Scientist: A tryptophan on one of the target's strands stands out at this site, with leucines nearby and charged loops around it. The target is a class I SAM-dependent methyltransferase from Coriobacteriia, possibly just one domain.

Target sequence: MDVQLARRLIACNSAFYRDHAASFSATRSAPWDGWQRVAEMVQDTFACAEQRTVLDVACGNLRFPRFLFSRTPQQAWRCVAVDNAPQLAANLPGDGSVHFVERDILGGLLDGTDPLGDIPTCDLVVSFGFMHHVPGGSLRRALLDSLAARVSPSGLLVLSFWQFMDDARLSAKVRVADEGARLAGWPTDELEAGDHFLGWQDDAQARRYCHHFDETEIDALADHVAKHGMRECARFSADGRTHVLNRYLVCRKEGS

Starting minibinder: MTREEAEKIFEQYLGSKSKIIFQNQDYQIKEFTSPDGITYYLVFKILDSITGDWEFLEAIEKQ

Predicted starting complex, target first:
């Protein structure tokens, strides 16, 4: 994918989330069902320790760390939460368990930097609800390299991927949104396979870039992180109206 | 009001500005004033809180 097109798609999504912040926040208040299984795997993988570390990349409103802490209270968690939205710092837990880092993750990757390179390795590294907004296969691989490098020996990497085109209701809406983007002047013939647009509720002008992940691409991404000593140990579907919107990939880093 | 009347109000609403007056995980209610000056409460079911997928259910005229 052309770098200028990737920057335009990122800017499109930034504008979308800025313009719909209140409406979007109101629909994202509960933890995801798939996070129950993530917490079970965390409990099965890590012994209770005096300190456990988690890195939440594209953390949003901190739903996952809050869920993780409440669901695994036997672990003494410290969280590094990364996002590009500085207003999120106002909602941190008062006990100092979450350290917020403001970072332009995608901008850093496009500039050829490692946006997470200064963050210590963590036992658990997660990124939920983010991969489908990352334009281009090369940029998605660069993000995986950055994430995998932050996983401690014997640690876990957990990612979610959207499979929205497998839903007939959503795919019908995507076809309308894709045509709307073409008519608005987006160079849709320069997009990669699986690249789409999705609208938002009642706003006919709203569109967000979304990438659909098939199993072949997820297989390739799992193989890609093998160079970091990562091995896939689980893959499952959950969440959304269909209970299969999110495809979860769980990888474990080899011991030192 | 009839279903046909509710759908006509919904079509007038699309692309217009409105105000969210209630929302939880399952439902959203928006306040919409039509070009004729009549204010409606539009009721939506949220089918998927992750994608924002939703369905128009009903229009109720505000007195």
């Amino acid at each position: 994918m052309d770098v200028q097109l990737a920057r335009r798609l990122i800017a499109c999504n930034s504008a979308f989330y800025r313009d719909h912040a209140a409406s979007f926040s109101a629909t994202r208040s509960a933890p995801w069902d798939g996070w129950q299984r993530v917490a079970e795997m965390v409990q099965d993988t890590f012994a209770c320790a005096e300190q456990r570390t988690v890195l939440d990349v594209a953390c949003g409103n901190l739903r996952f760390p809050r869920f993780l802490f409440s669901r695994t209270p036997q672990q003494a968690w410290r969280c590094v939460a990364v996002d590009n939205a500085p207003q999120l710092a106002a909602n941190l837990p008062g006990d100092g368990s979450v350290h917020f880092v403001e970072r332009d993750i995608l901008g850093g990757l496009l500039d050829g930097t490692d946006p997470l390179g200064d963050i210590p390795t963590c036992d658990l590294v997660v990124s939920f609800g983010f991969m489908h907004h990352v334009p281009g296969g090369s940029l998605r691989r660069a993000l995986l390299d950055s994430l995998a490098a932050r996983v401690s020996p014997s640690g876990l990497l957990v990612l979610s991927f959207w499979q929205f085109m497998d839903d007939a209701r959503l795919s019908a809406k995507v076809r309308v949104a894709d045509e709307g983007a073409r008519l608005a002047g987006w160079p849709t013939d320069e997009l990669e396979a699986g690249d789409h647009f999705l609208g938002w509720q009642d706003d006919a002008q709203a569109r967000r870039y979304c990438h659909h992940f098939d199993e072949t691409e997820i297989d390739a991404l799992a193989d890609h992180v093998a160079k970091h000593g990562m091995r896939e140990c689980a893959r499952f579907s959950a969440d959304g109206r269909t209970h299969v919107l999110n495809r979860y990939l769980v990888c474990r880093k080899e011991g030192s | 009001m009839t279903r046909e009347e509710a759908e006509k109000i919904f079509e007038q609403y699309l692309g217009s500005k409105s105000k969210i007056i209630f929302q939880n995980q399952d439902y959203q209610i928006k306040e919409f004033t039509s070009p004729d000056g009549i204010t409606y409460y539009l009721v939506f079911k949220i089918l998927d809180s992750i994608t924002g997928d939703w369905e128009f259910l009903e229009a109720i005229e505000k007195q």

Colleague: All structures and binding effects here are model predictions, and none is an experimental finding.

Scientist: Characterise the effect of the binder substitutions Ile50Asn and Gly52Val.

Colleague: Predicted binding suffers badly. Ile50, on a binder loop, rests against the target's Trp32, Trp162, Asp239 and Leu245, while Gly52 only grazes target Trp200 and Gln201. Asparagine may be too polar for that largely greasy patch, and valine may crowd the loop's exit. The variant has no reliable pose, so the effects can't be separated.

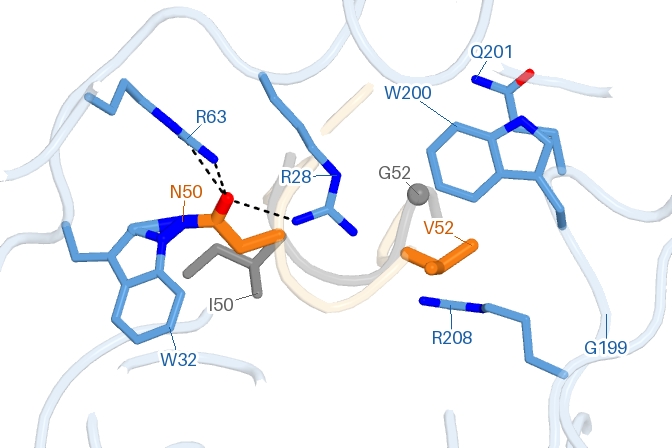
Ile50Asn and Gly52Val near target Trp32, Trp200 and Gln201, with old side chains gray, new ones orange and target residues blue. The close-ups each come from a single predicted structure, whose polar contacts are dashed; the discussion ignores those that don't recur across predictions.

Scientist: Do Asn24Pro and Gln28Arg weaken binding?

Colleague: Yes, in the prediction they do. Both strand residues lie at the interface's fringe, Asn24 by target Ala26 and Gln28 by target Ser23 and Gln201. Such faint contacts hardly explain the loss, and the variant can't be placed with confidence. Proline may disturb the strand, since it lacks a backbone NH.

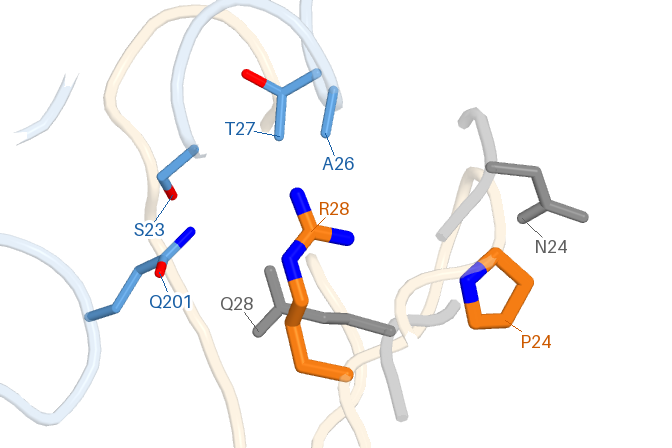
Gln28Arg and Asn24Pro with target Ser23, Ala26, Thr27 and Gln201.

Scientist: Any binding penalty from Gln23Lys with Asp48Ala?

Colleague: Yes, a heavy predicted penalty. Binder Gln23 leans on target Ala26. Asp48, at the end of the third strand, lies against target Gly240 and Arg241 and hydrogen-bonds to the arginine's backbone. Alanine has no polar side chain for such a bond, but without a dependable pose the lysine remains a suspect too.

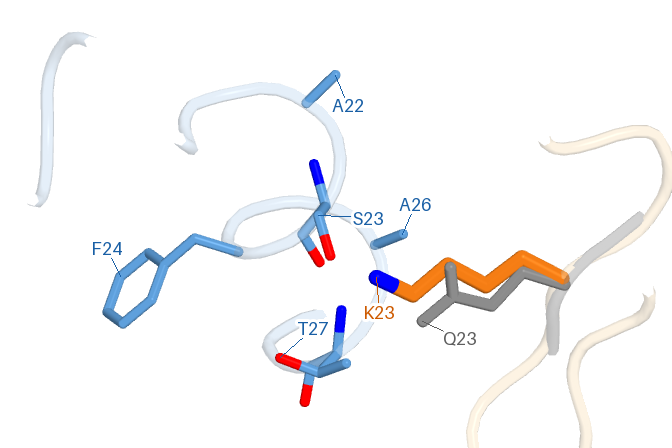
Gln23Lys, with the variant laid onto the earlier pose, near target Ala22, Ser23 and Ala26.

Scientist: How would Lys30Tyr and Trp54Lys change the interaction?

Colleague: They would be expected to weaken it. Binder Lys30 forms a salt bridge with target Asp202, which tyrosine can't supply. Trp54, on the fourth strand, covers target Gln201 and Asp202, and its backbone bonds to target Arg169. Lysine would replace that broad ring with a positive charge near basic residues, though no clear pose emerges to show this.

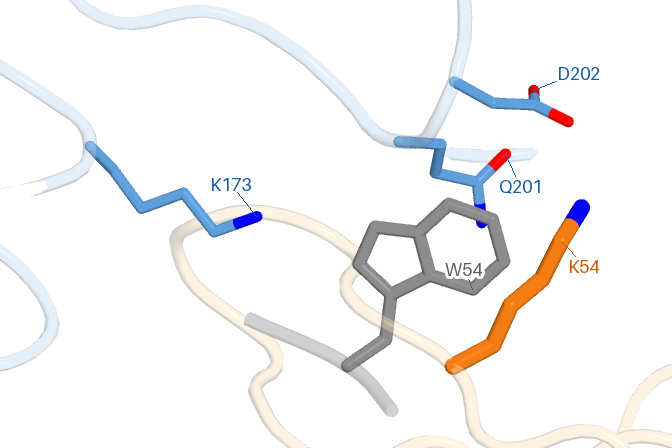
Trp54Lys beside target Lys173, Gln201 and Asp202.

Scientist: Do Gln25Leu and Ile50Trp leave binding intact?

Colleague: No, modelled binding is severely impaired, with no trustworthy pose. Gln25, on a binder loop, merely brushes target Ala26, Ser29 and Ala30. Ile50 has much more to lose, and tryptophan may be too bulky for its place among target Trp32, Trp162 and Leu245. Along with the asparagine variant, this suggests a medium-sized hydrophobic residue fits, although both came with another substitution.

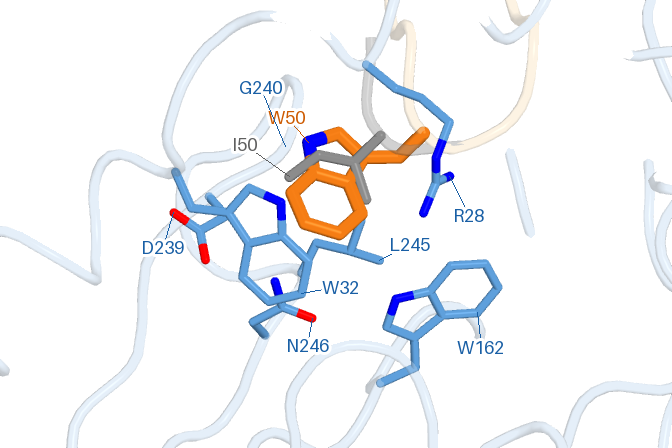
Ile50Trp among target Trp32, Trp162, Asp239 and Leu245.

Scientist: What is the effect of Gln23Glu together with Thr51Gly?

Colleague: Computed binding falls sharply. Binder Thr51 nestles against target Trp162, Leu170 and Leu245, with a backbone hydrogen bond to target Arg208. Glycine would vacate that space and could loosen the loop, while glutamate adds a charge beside target Ala26. The pose is too uncertain to apportion the loss.

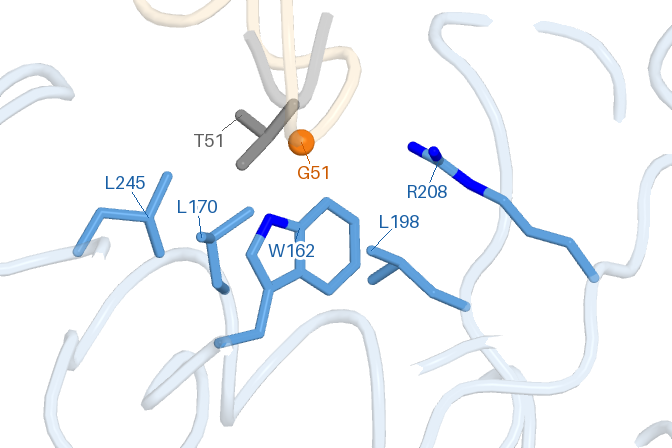
Thr51Gly with target Trp162, Leu170, Leu198, Arg208 and Leu245.

Scientist: Does Thr51Ile weaken binding?

Colleague: No, it is predicted to strengthen it. Isoleucine keeps threonine's contacts, including the backbone bond, and also reaches target Phe164 and Leu198. It is branched like threonine but larger and without a hydroxyl, so it probably fills this hydrophobic pocket better.

Elsewhere, binder Gln28 gains a hydrogen bond to target Gln201, and binder Trp54 shifts from target Asp202 to Trp200. Binder Tyr13 loses its bond to target Asp202, and Ile50 moves off target Trp162. This variant becomes the working design.

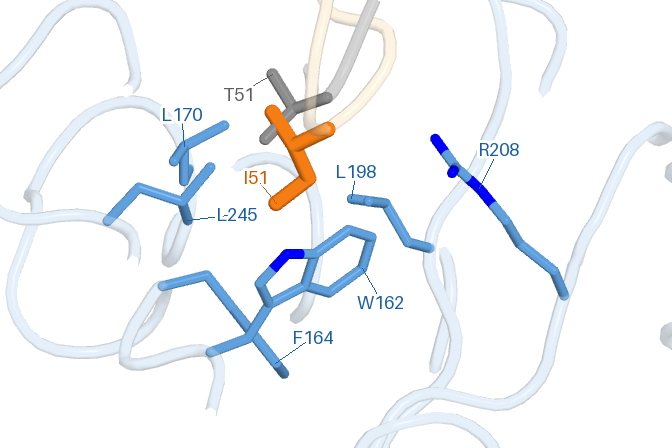
Thr51Ile among target Trp162, Phe164, Leu170, Leu198 and Leu245.

Scientist: Is there a penalty from Ile20Leu?

Colleague: None is predicted, and no bonus either. Ile20, on the binder's first strand, now rests on target Ala22, whereas leucine only skims target Ala22, Ser23 and Ala26. That contact seems to contribute little. The working design keeps Ile20.

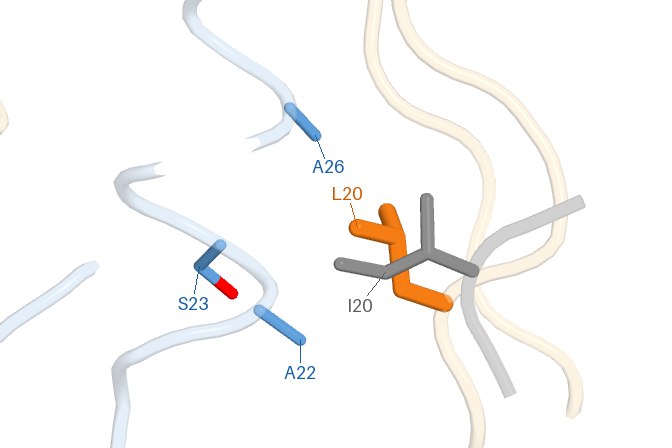
Ile20Leu next to target Ala22, Ser23 and Ala26.

Scientist: How would Gln28Glu and Ile46Leu change the interaction?

Colleague: The prediction is that they would strengthen it. Binder Glu28 hydrogen-bonds to target Ser23 and Gln201, just as the glutamine does, and its charge may make it a better acceptor. On the third strand, Leu46 settles against target Thr27, which the isoleucine scarcely reaches in the working design. Either could supply the gain, and both are carried forward.

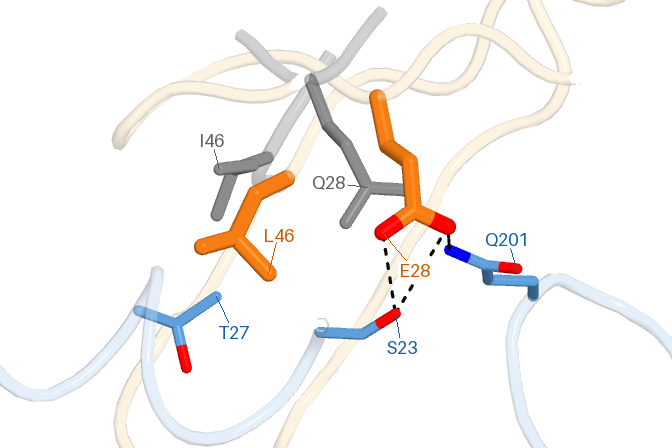
Gln28Glu and Ile46Leu with target Ser23, Thr27 and Gln201.

Scientist: Does binding stay intact with Leu14Tyr and Leu47Gln?

Colleague: No, the computed loss is large. Binder Leu14, in a loop, lies on target Asp203, and Leu47, on the third strand, lies along target Arg169. Glutamine may be a poorer partner for the arginine's hydrocarbon stem, or tyrosine may be too large. No credible pose is available to decide.

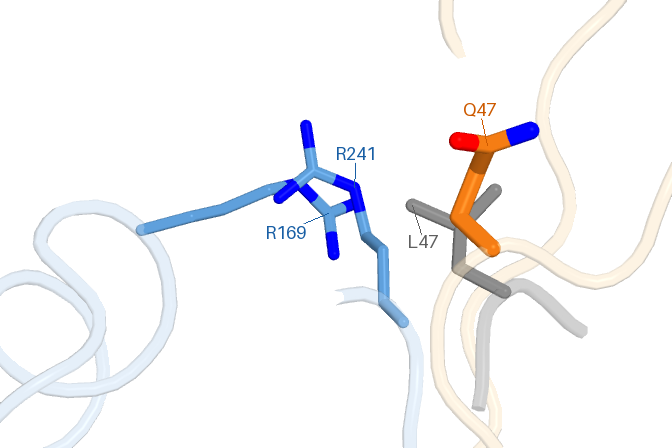
Leu47Gln near target Arg169 and Arg241.

Scientist: Characterise Ile51Thr combined with Trp54Lys.

Colleague: Binding is expected to suffer greatly, and the variant finds no settled pose. Threonine undoes the earlier pocket-filling substitution. Lysine removes the binder ring that now spans target Thr27, Trp200 and Gln201. Both may contribute, though only position 51 has been changed alone.

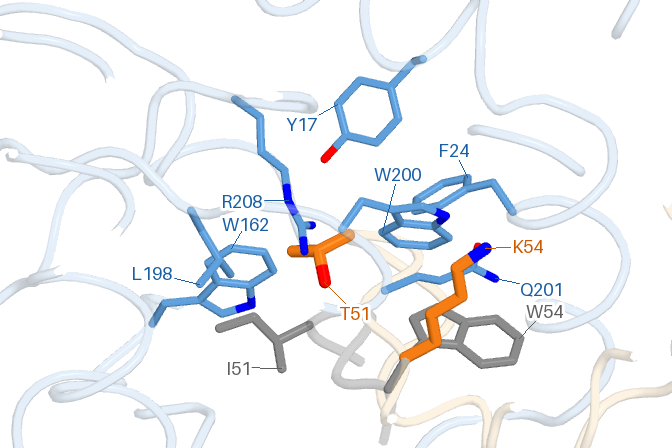
Ile51Thr and Trp54Lys, with the variant laid onto the earlier pose, near target Trp162, Leu198, Trp200 and Gln201.

Scientist: Do Ser18Ala and Ile51Thr weaken binding?

Colleague: Yes, considerably, according to the prediction. Binder position 18 has no lasting target contact with either residue. Thr51 gives up isoleucine's pocket contacts, instead hydrogen-bonding to target Arg169, touching Lys173 and pairing backbones with Gln201. Binder Ile50 regains target Trp162, but binder Phe10, Leu14 and Glu28 lose contacts with target Asp202, Asp203 and Ser23, respectively. Leaving the pocket is the likelier cause, and the new polar bonds apparently don't compensate.

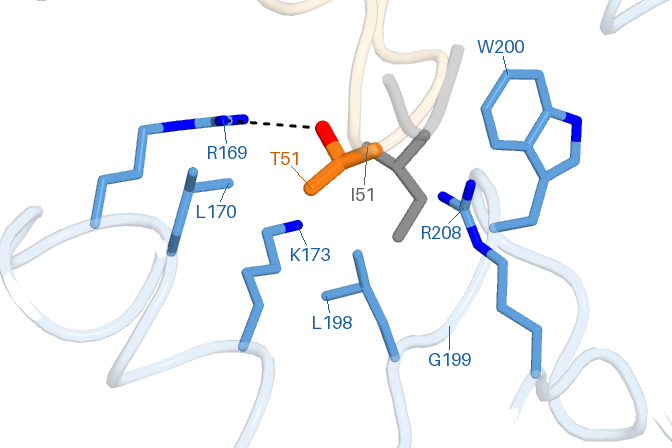
Ile51Thr, with the old binder laid onto the new pose, near target Arg169, Leu170, Lys173 and Leu198.

Scientist: Any penalty from Leu46Met?

Colleague: Neither a penalty nor a bonus is predicted. Methionine sits on target Thr27 as leucine does, so either nonpolar chain seems to serve. Binder Asp53 picks up a salt bridge to target Arg241, while Ile50 loses touch with target Asp239. Leu46 stays.

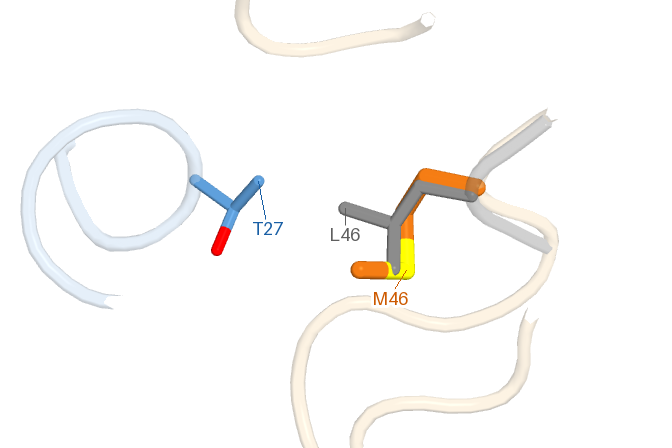
Leu46Met against target Thr27.

Scientist: What would Phe10Tyr and Trp54Phe do to the interaction?

Colleague: They would weaken it, as modelled. On the binder's helix, Tyr10 trades phenylalanine's packing on target Asp202 for a hydrogen bond. Phe54 keeps the backbone bonds to target Arg169 and Lys173 and still covers Trp200 and Gln201, but no longer reaches Thr27.

Binder Leu14 and Phe44 also come away from target Asp203 and Gln201, although binder Asp53 gains a salt bridge to target Arg241. The reduced packing may explain the result, but neither substitution is isolated.

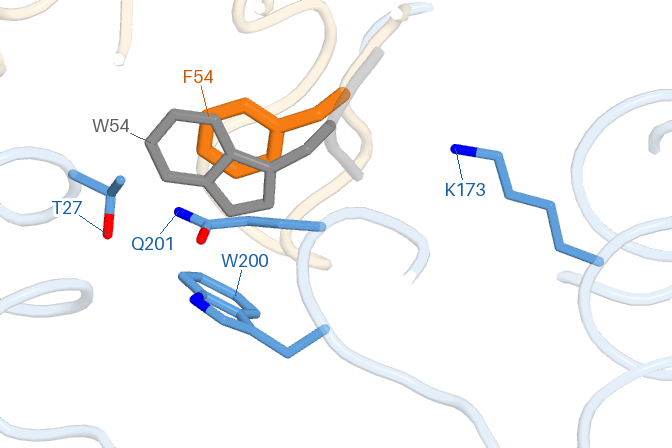
Trp54Phe with target Thr27, Lys173, Trp200 and Gln201.

Scientist: Do Phe10His and Leu14Glu leave binding intact?

Colleague: Yes, and predicted binding improves. Binder His10 both hydrogen-bonds to target Asp202 and packs against it, combining what tyrosine and phenylalanine each offer. Glu14 hardly meets target Asp203, but binder Tyr13 now rests on that aspartate and the backbone of binder Gly15 bonds to it. Binder Trp54 loses target Thr27 here too, so that contact seems dispensable. A better fit to the acidic loop is plausible, with the credit belonging to the pair, and both join the working design.

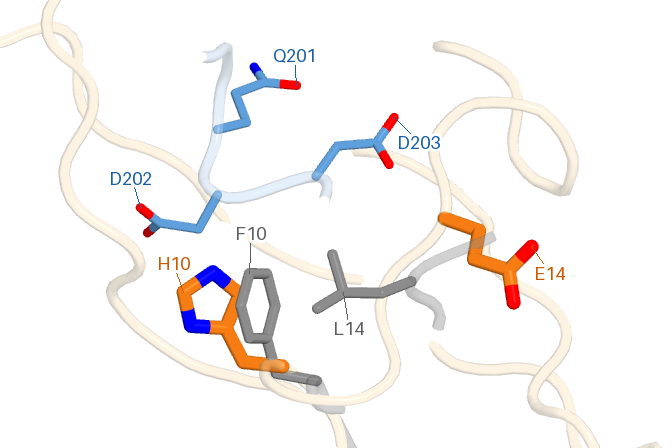
Phe10His and Leu14Glu beside target Gln201, Asp202 and Asp203.

Scientist: Which design is best overall?

Colleague: That last variant, carrying Phe10His, Leu14Glu, Gln28Glu, Ile46Leu and Thr51Ile. Its predicted binding is far better than the starting design's, and its interface is modelled with confidence.

Final sequence: MTREEAEKIHEQYEGSKSKIIFQNQDYEIKEFTSPDGITYYLVFKLLDSIIGDWEFLEAIEKQ

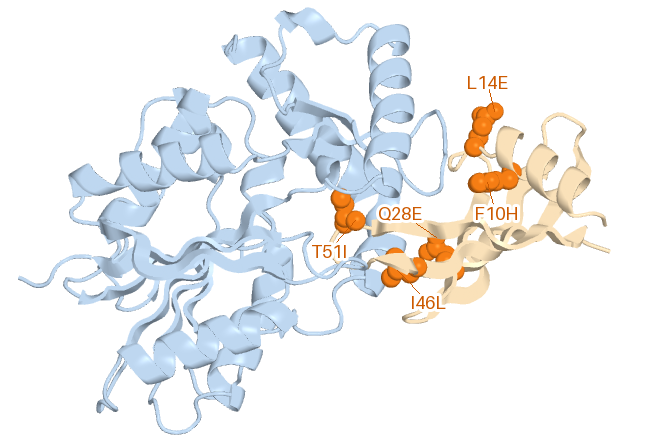
The whole final complex, with the target pale blue, the binder pale orange and side chains that differ from the start as orange spheres.

Scientist: What does this target want from a binder?

Colleague: Most clearly, the predictions favor a branched hydrophobic side chain at binder position 51, with isoleucine filling the pocket of target Trp162, Phe164, Leu170, Leu198 and Leu245. Less directly, they favor Ile50 against target Trp32 and Leu245, Leu47 along target Arg169, and Trp54 over target Trp200 and Gln201. Leucine or methionine suits binder position 46.

Around that core they favor matched polar groups: binder Asp48 at the backbone of target Arg241, Glu28 at target Ser23 and Gln201, and His10, accompanied by Glu14, at the target's acidic loop. Binder Asp53, never varied, forms salt bridges with target Arg169 and Lys173.

They disfavor threonine at binder position 51. With less certainty, because these substitutions came in pairs, they also disfavor glycine there, asparagine or tryptophan at 50, alanine at 48, glutamine at 47, lysine or phenylalanine at 54, and proline in the first strand.